Substitutions in an antibody Fv directed at lumazine synthase

The target was 6,7-dimethyl-8-ribityllumazine synthase from Clostridium algidicarnis: MKILQGKLLGRGIKIGIVVSALNKEIALELLSGTLEALKKHGIKDEYIAVAWVPSDIEIPLVAKKMANNEMYDAVICLGVITKGSISYFDYVCLEVCKAISVVSLSAEKPVINGILITNTIEEAIEKSRIASENNGYNAAIKAMEMVNLLDII

The starting Fv, numbered sequentially along each chain, was: VH: QVHLVQSGAEVKEPGSSVTVSCKASGGSFSSAAYSWVRQAPGQGLEWMGGIDLLVGYATSAQRFQGRVTFTADESTTTVYMDLSSLRSDDTAVYYCARGTREYDERTGSLTLLRFESWGQGTLVTVSS VL: EIVMTQSPATLSLSSGERATLSCRASRSVGRFLAWYQQKPGQAPRLLIYDASNRATGFSARFAGSGSGTEFTLTISSLQSEDSAIYYCQQNLLPLTYTFGQGTKVEIK

Backbone model:
Amino acid sequence: MKILQGKLLGRGIKIGIVVSALNKEIALELLSGTLEALKKHGIKDEYIAVAWVPSDIEIPLVAKKMANNEMYDAVICLGVITKGSISYFDYVCLEVCKAISVVSLSAEKPVINGILITNTIEEAIEKSRIASENNGYNAAIKAMEMVNLLDII
Amino acid sequence: QVHLVQSGAEVKEPGSSVTVSCKASGGSFSSAAYSWVRQAPGQGLEWMGGIDLLVGYATSAQRFQGRVTFTADESTTTVYMDLSSLRSDDTAVYYCARGTREYDERTGSLTLLRFESWGQGTLVTVSS
Amino acid sequence: EIVMTQSPATLSLSSGERATLSCRASRSVGRFLAWYQQKPGQAPRLLIYDASNRATGFSARFAGSGSGTEFTLTISSLQSEDSAIYYCQQNLLPLTYTFGQGTKVEIK
């Protein structure tokens, strides 16, 4: 039995990051989590590009442009979606998450969904302050593991 | 141990500008956030704004928007505050303060936004 | 903007007494509150972070407590070197900080 697992090593990996400006203070905490994780595992600032978009709905378009750009080995999507009306919340979450998955499959490249989805703003704030709950930190881990996994398949 | 050294006291005319520098040593420059806090004579502490070098973002408190700019020079490990259109009520001691953005493996905490290190303060006097 | 309100404005006590300083936030800041000590002619010094964690170099006489909107700094046996102004500061989100107006602690 051969077990394939991507190593948590960032050296030489080039990352595109798409960040929604909606709930910008929380989005900055997600970005901080992503950058801390990438830095901890050896990714230099010159290998990272950050693109800000107006809201979560705009994330998939920019993620697609970055994923199709050969200079990036992976794309990380960051944003905050909190519960409003049940229809609106579910609709935005479904549309954005599905679009991110489609971009990843189409580009044959890791496009990681690091969007923090919570019932309240207060929950989002608290989760963004803890590494194990910070979707940005976890998205960076996944991106590095996925790049390295795809390299050995 | 981080050490912050600020530029010297200044006397300015109303309507002019001032730049206060804050040189950091003894820590990672690019993984920290730097805030500026002023204290008018006999008054409390007032946060003015700052620059977060990890995420590459600068902002100011609303009352200073349009008048203050925060910059950094990595080659000299120095952060700067530029305050323009000075008024007599801008007379204060201006402190730089460093907040760490450090991952603590034991607690799992990120982004410890507290002012652990402070500069000695810079008195800016705006003559009336 | 999150308004931080401290009370009392001045606390005058004898050496050895217990000092209790209050800080109230206009909305919940969770546990993301710091306390600073400032002595005359000096920069502020971090005393308590995350509501209850004591910074390096401070005696166990200092204790912080609280969460949400109500916070307390306690000095269990007041010493002459504790005479200072104490500020609370919320740090809920990056680059949105506010300070309380300060509580002056004096030894009679």

All structures and outcomes described here were computed, and none was tested experimentally.

The first mutant, VL N91P/L93H, was expected to be a much weaker binder than the starting design. In CDR-L3, Asn91 had made a backbone hydrogen bond to target Arg129, and Leu93 had packed against target Glu25 and Ile125. The mutant could not be placed reliably, so its contacts were unknown. Proline may have distorted the loop, and histidine may have been too polar to replace leucine.

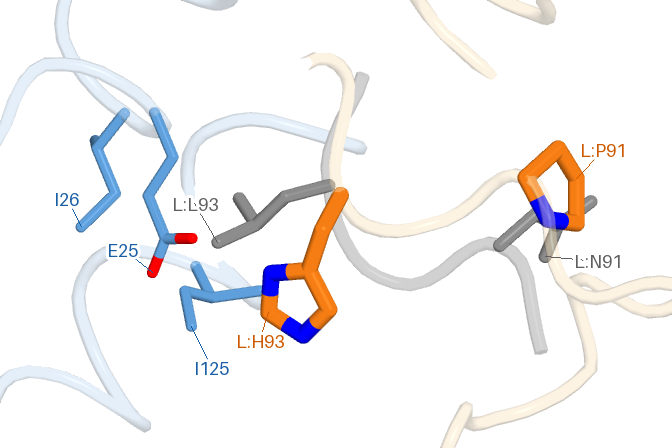
VL N91P/L93H near target Glu25, Ile26 and Ile125, with old side chains gray, new ones orange and target residues blue. Dashes in these pictures mark polar contacts in a single prediction; the text follows the consensus of the predictions, so the two can differ.

VH Y103W/T111I was predicted to be tolerated, with essentially no change. In CDR-H3, Trp103 kept the tyrosine's contact with target Ala131 and also reached target Tyr137. However, Ile111 lost the threonine's contact with target Glu29, and VH Leu110 no longer packed on Ala131. Gains and losses may have cancelled, and the starting design remained the incumbent.

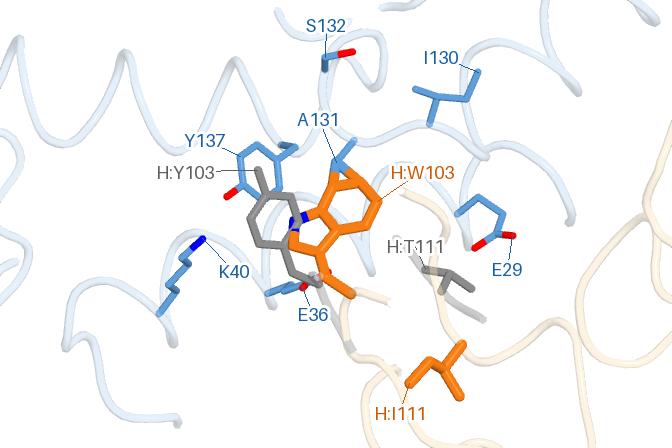
VH Y103W/T111I with target Glu29, Ala131, Tyr137 and nearby residues.

Combining VH L113F with VL L93D was predicted to be severely damaging. VH Leu113 had only grazed target Glu29 and Arg129, whereas VL Leu93 had rested on target Glu25 and Ile125. No dependable complex emerged, but aspartate would plausibly repel Glu25 and offer Ile125 little nonpolar surface.

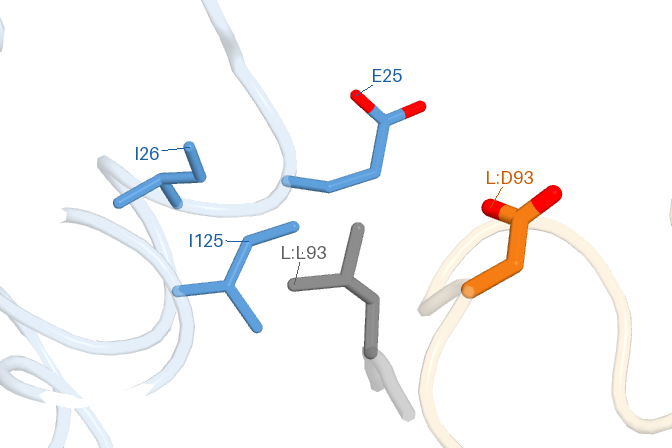
VL L93D laid onto the incumbent's pose, beside target Glu25, Ile26 and Ile125.

VH Y57E/T111Y was expected to hurt greatly. Tyr57 in CDR-H2 had lain against target Lys24 and Leu28, and Thr111 against target Glu29. The mutant's position was unresolved. Glutamate might pair with the lysine but would cover the leucine poorly, and tyrosine may have been too bulky at position 111.

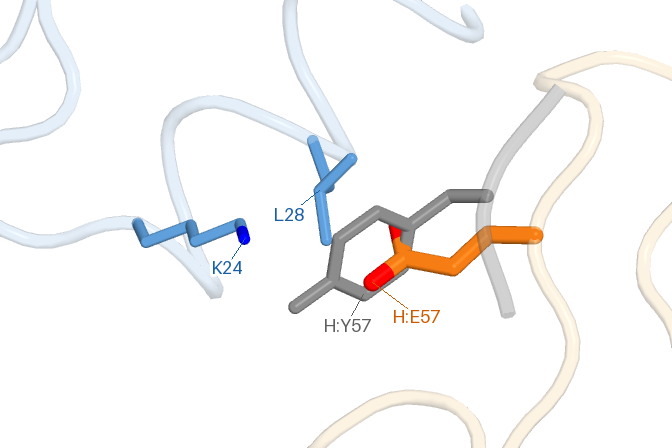
VH Y57E with target Lys24 and Leu28.

VH L110I with VL L93F was expected to be a weaker binder. The two leucines had packed on target Ala131 and Tyr137, and on target Glu25 and Ile125, respectively. Both substitutions preserved hydrophobicity, yet the binding mode became uncertain, suggesting that shape mattered at one or both sites.

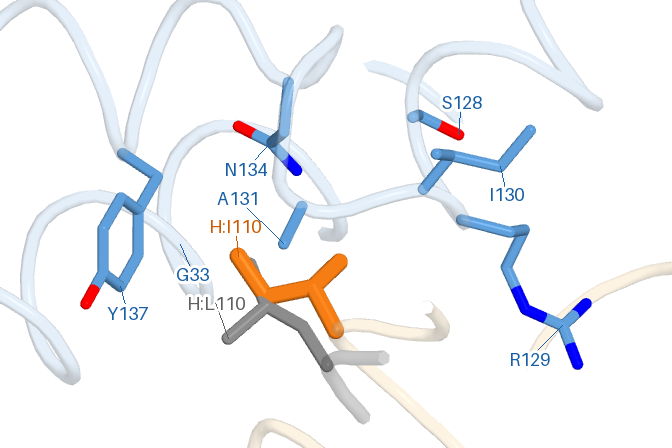
VH L110I among target residues including Arg129, Ala131, Asn134 and Tyr137.

The pairing of VH V55D and VL L93Y was predicted to be highly damaging. VH Val55 had sat against target Leu28, Leu31, Ser32 and Leu35, a largely hydrophobic helical face where a carboxylate would be costly to bury. The tyrosine also added bulk where VL Leu93 had met target Glu25 and Ile125. No credible pose was available to test either explanation.

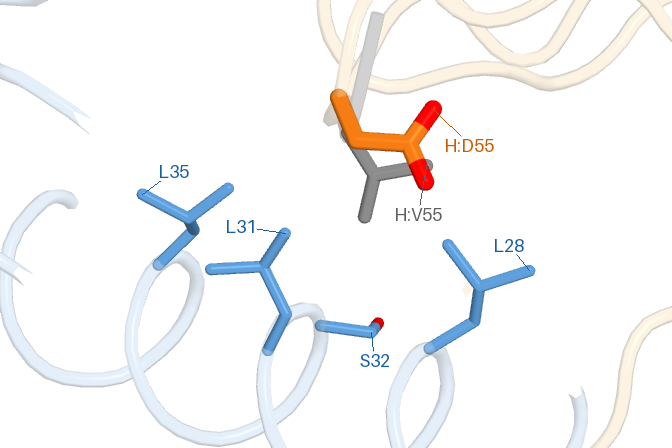
VH V55D laid onto the incumbent's pose, facing target Leu28, Leu31, Ser32 and Leu35.

VH Y103H, again with VL L93Y, was expected to hurt. The smaller, more polar histidine replaced a ring that had packed on target Ala131, and the complex was again poorly defined. Since the loss was smaller than in the previous mutant, VH V55D appeared more costly than VH Y103H in this background.

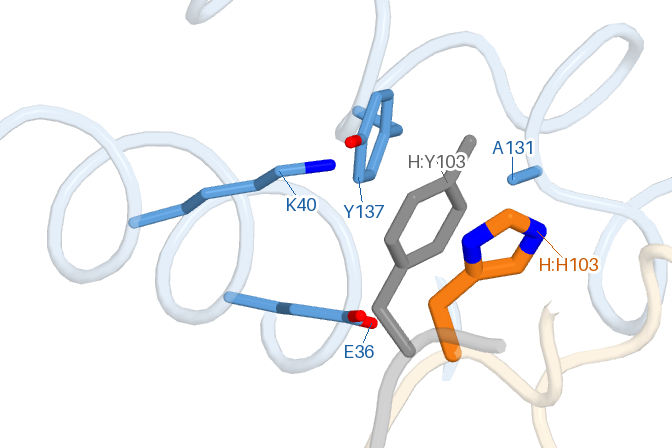
VH Y103H with target Glu36, Lys40, Ala131 and Tyr137.

VL L92G/T96E was expected to be a far weaker binder. Leu92 had packed on target Ile125 and made a backbone hydrogen bond to target Arg129, while Thr96 had brushed target Glu25. The mutant found no convincing placement. Glycine would remove the packing and loosen the loop, and glutamate would bring like charges together.

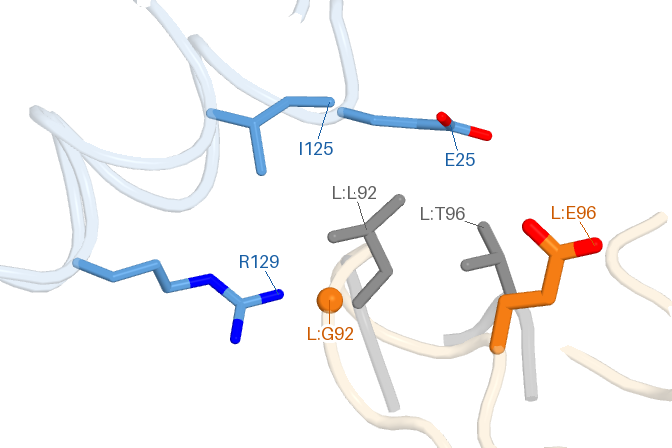
VL L92G/T96E with target Glu25, Ile125 and Arg129.

VH Y103F with VL L92Q was predicted to be advantageous and became the incumbent. VH Phe103 still packed on target Ala131, and VL Gln92 retained both the packing on target Ile125 and the backbone bond to target Arg129. Elsewhere, VL Phe32 gained contact with Ile125, and VL Thr96 with target Glu25. The interface may have settled more closely, although neither substitution could be credited alone.

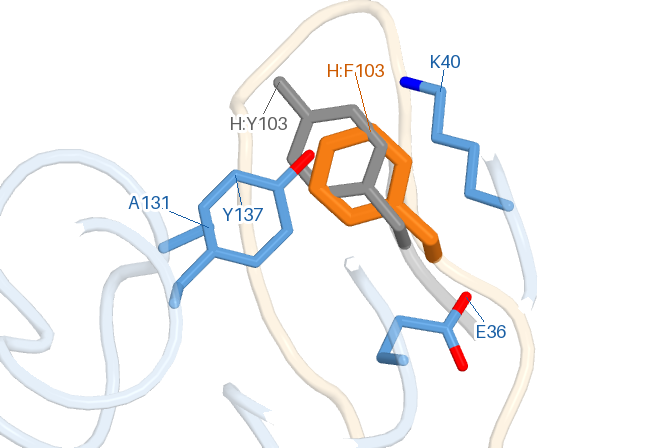
VH Y103F with target Glu36, Lys40, Ala131 and Tyr137.

On this new background, VL Q92L/P94F was expected to help, and it was carried forward. The restored Leu92 made the same contacts as glutamine. Pro94 had only skimmed target Glu25, Leu28 and Glu29 in the incumbent, whereas Phe94 packed on all three. Its ring probably covered the leucine and the aliphatic parts of the glutamates. The gain came despite lost packing of VH Leu113 on target Arg129, VL Leu93 on target Ile26 and VL Thr96 on Glu25.

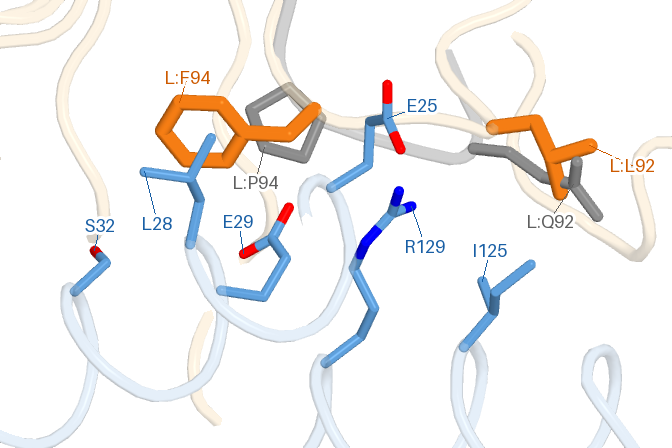
VL Q92L/P94F with target residues including Glu25, Leu28, Glu29, Ile125 and Arg129.

VH E105F with VL L92P was predicted to be very damaging. VH Glu105, salt-bridged to target Lys40 in the starting design, had no persistent contact in the incumbent. VL Leu92 still engaged target Ile125 and Arg129, so a backbone distorted by proline seemed the likelier cause, though the mutant's pose was too uncertain to show this.

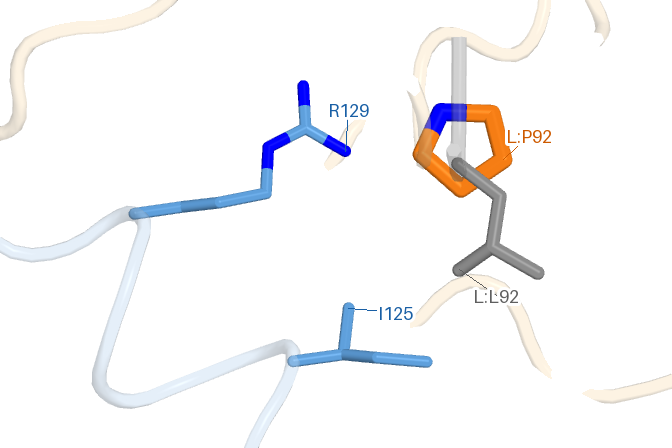
VL L92P with target Ile125 and Arg129.

VH R101I with VL L93F was expected to be a weaker binder. VH Arg101 in CDR-H3 had packed on and hydrogen-bonded to target Ser32, but isoleucine only glanced off Ser32 and target Glu36. VL Phe93 kept the leucine's contacts with target Glu25 and Ile125. The missing hydrogen bond was the most visible loss, although the phenylalanine may also have contributed.

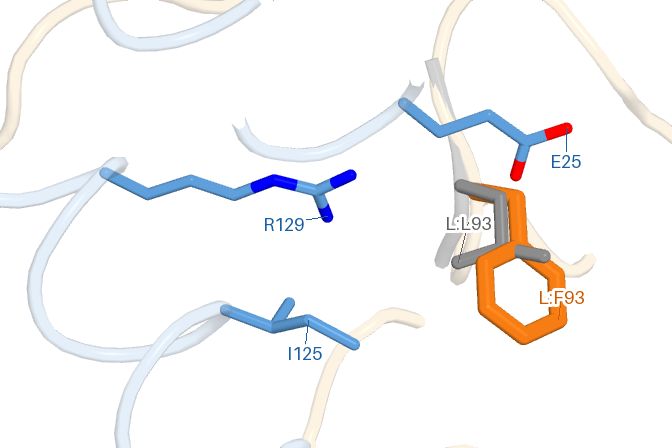
VL L93F with target Glu25, Ile125 and Arg129.

VH L112R with VL F32E was expected to hurt. VH Leu112 had lightly touched target Arg129; the new arginine packed on it and formed a salt bridge with target Glu29, but placed two positive charges close together. In CDR-L1, Phe32 had covered target Ile125, Glu126 and Arg129, whereas glutamate kept only Arg129, through packing and a salt bridge. VH Phe103 gained a backbone hydrogen bond to target Glu36, while VL Asn91 lost its own to Arg129. The new polar contacts apparently did not repay the repulsion and lost interactions.

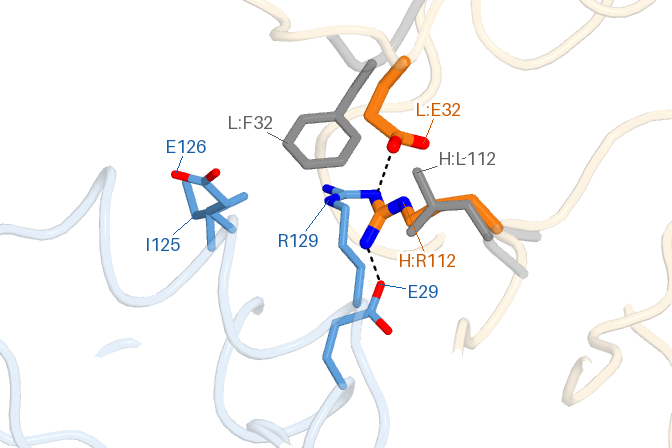
VH L112R and VL F32E with target Glu29, Ile125, Glu126 and Arg129.

VL L92D/F94H was predicted to be strongly damaging, and gave no trustworthy complex. Aspartate put a charge where Leu92 had packed on target Ile125, and histidine replaced the ring covering target Glu25, Leu28 and Glu29. Both probably reduced nonpolar packing.

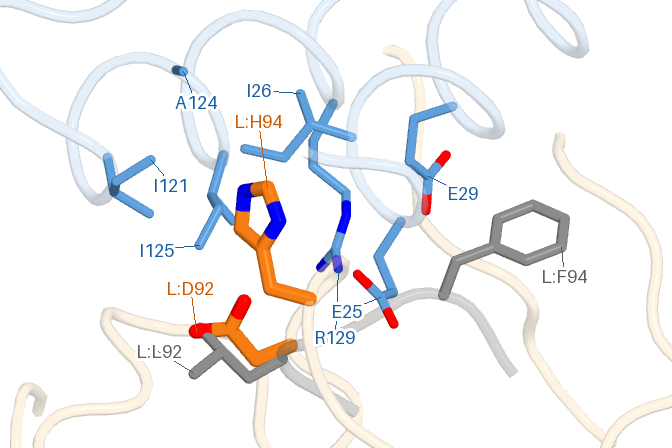
VL L92D/F94H laid onto the incumbent's pose, near target residues including Glu25, Glu29, Ile125 and Arg129.

VH G56Q/L113E was expected to be a stronger binder and replaced the incumbent. Neither position, in CDR-H2 and CDR-H3 respectively, touched the target consistently before or after substitution, so their contacts did not explain the gain. An indirect effect on loop conformation was possible.

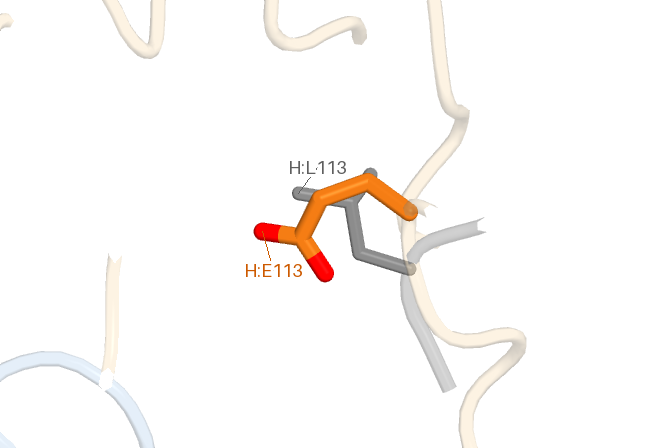
VH L113E, with no target residue close enough to be drawn.

This last mutant was the best overall. It carried VH G56Q/Y103F/L113E and VL P94F, had a confidently modelled interface, and was expected to be a much stronger binder than the starting design.

Its sequence was: VH: QVHLVQSGAEVKEPGSSVTVSCKASGGSFSSAAYSWVRQAPGQGLEWMGGIDLLVQYATSAQRFQGRVTFTADESTTTVYMDLSSLRSDDTAVYYCARGTREFDERTGSLTLERFESWGQGTLVTVSS VL: EIVMTQSPATLSLSSGERATLSCRASRSVGRFLAWYQQKPGQAPRLLIYDASNRATGFSARFAGSGSGTEFTLTISSLQSEDSAIYYCQQNLLFLTYTFGQGTKVEIK

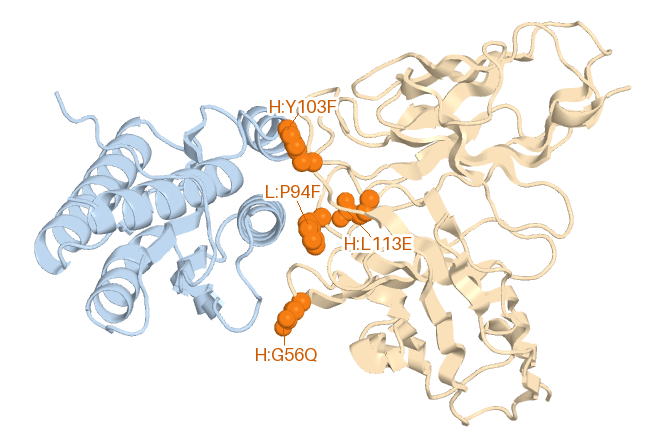
The final complex, with the target pale blue, the Fv pale orange and side chains that differ from the start as orange spheres.

Taken together, the predictions favored nonpolar cover for the target helix from Lys24 to Leu35, supplied by VH Leu54, Val55 and Tyr57 and by VL Phe94. VH Arg101 provided a long, positive side chain that hydrogen-bonded to target Ser32 and, in the final design, paired with target Glu29. Around target Ile125, they favored an aromatic ring at VL 32, leucine or glutamine at VL 92 and leucine at VL 93, with VL Arg31 pairing with target Glu126. The target segment from Arg129 to Tyr137 took packing from VH Leu110 and a large aromatic at VH 103. It was also held by backbone hydrogen bonds, from VL Asn91, VL Leu92 and VH Leu110 to Arg129, and from VH Gly108 to Ala131.

The predictions disfavored acidic residues at the packing positions VH 55 and 57 and VL 32, 92 and 93, proline at VL 91 or 92, glycine at VL 92, and trading packing for salt bridges. Every mutant that replaced VL Leu93 fared worse. Because substitutions were always made in pairs, these preferences remained inferences for any single position.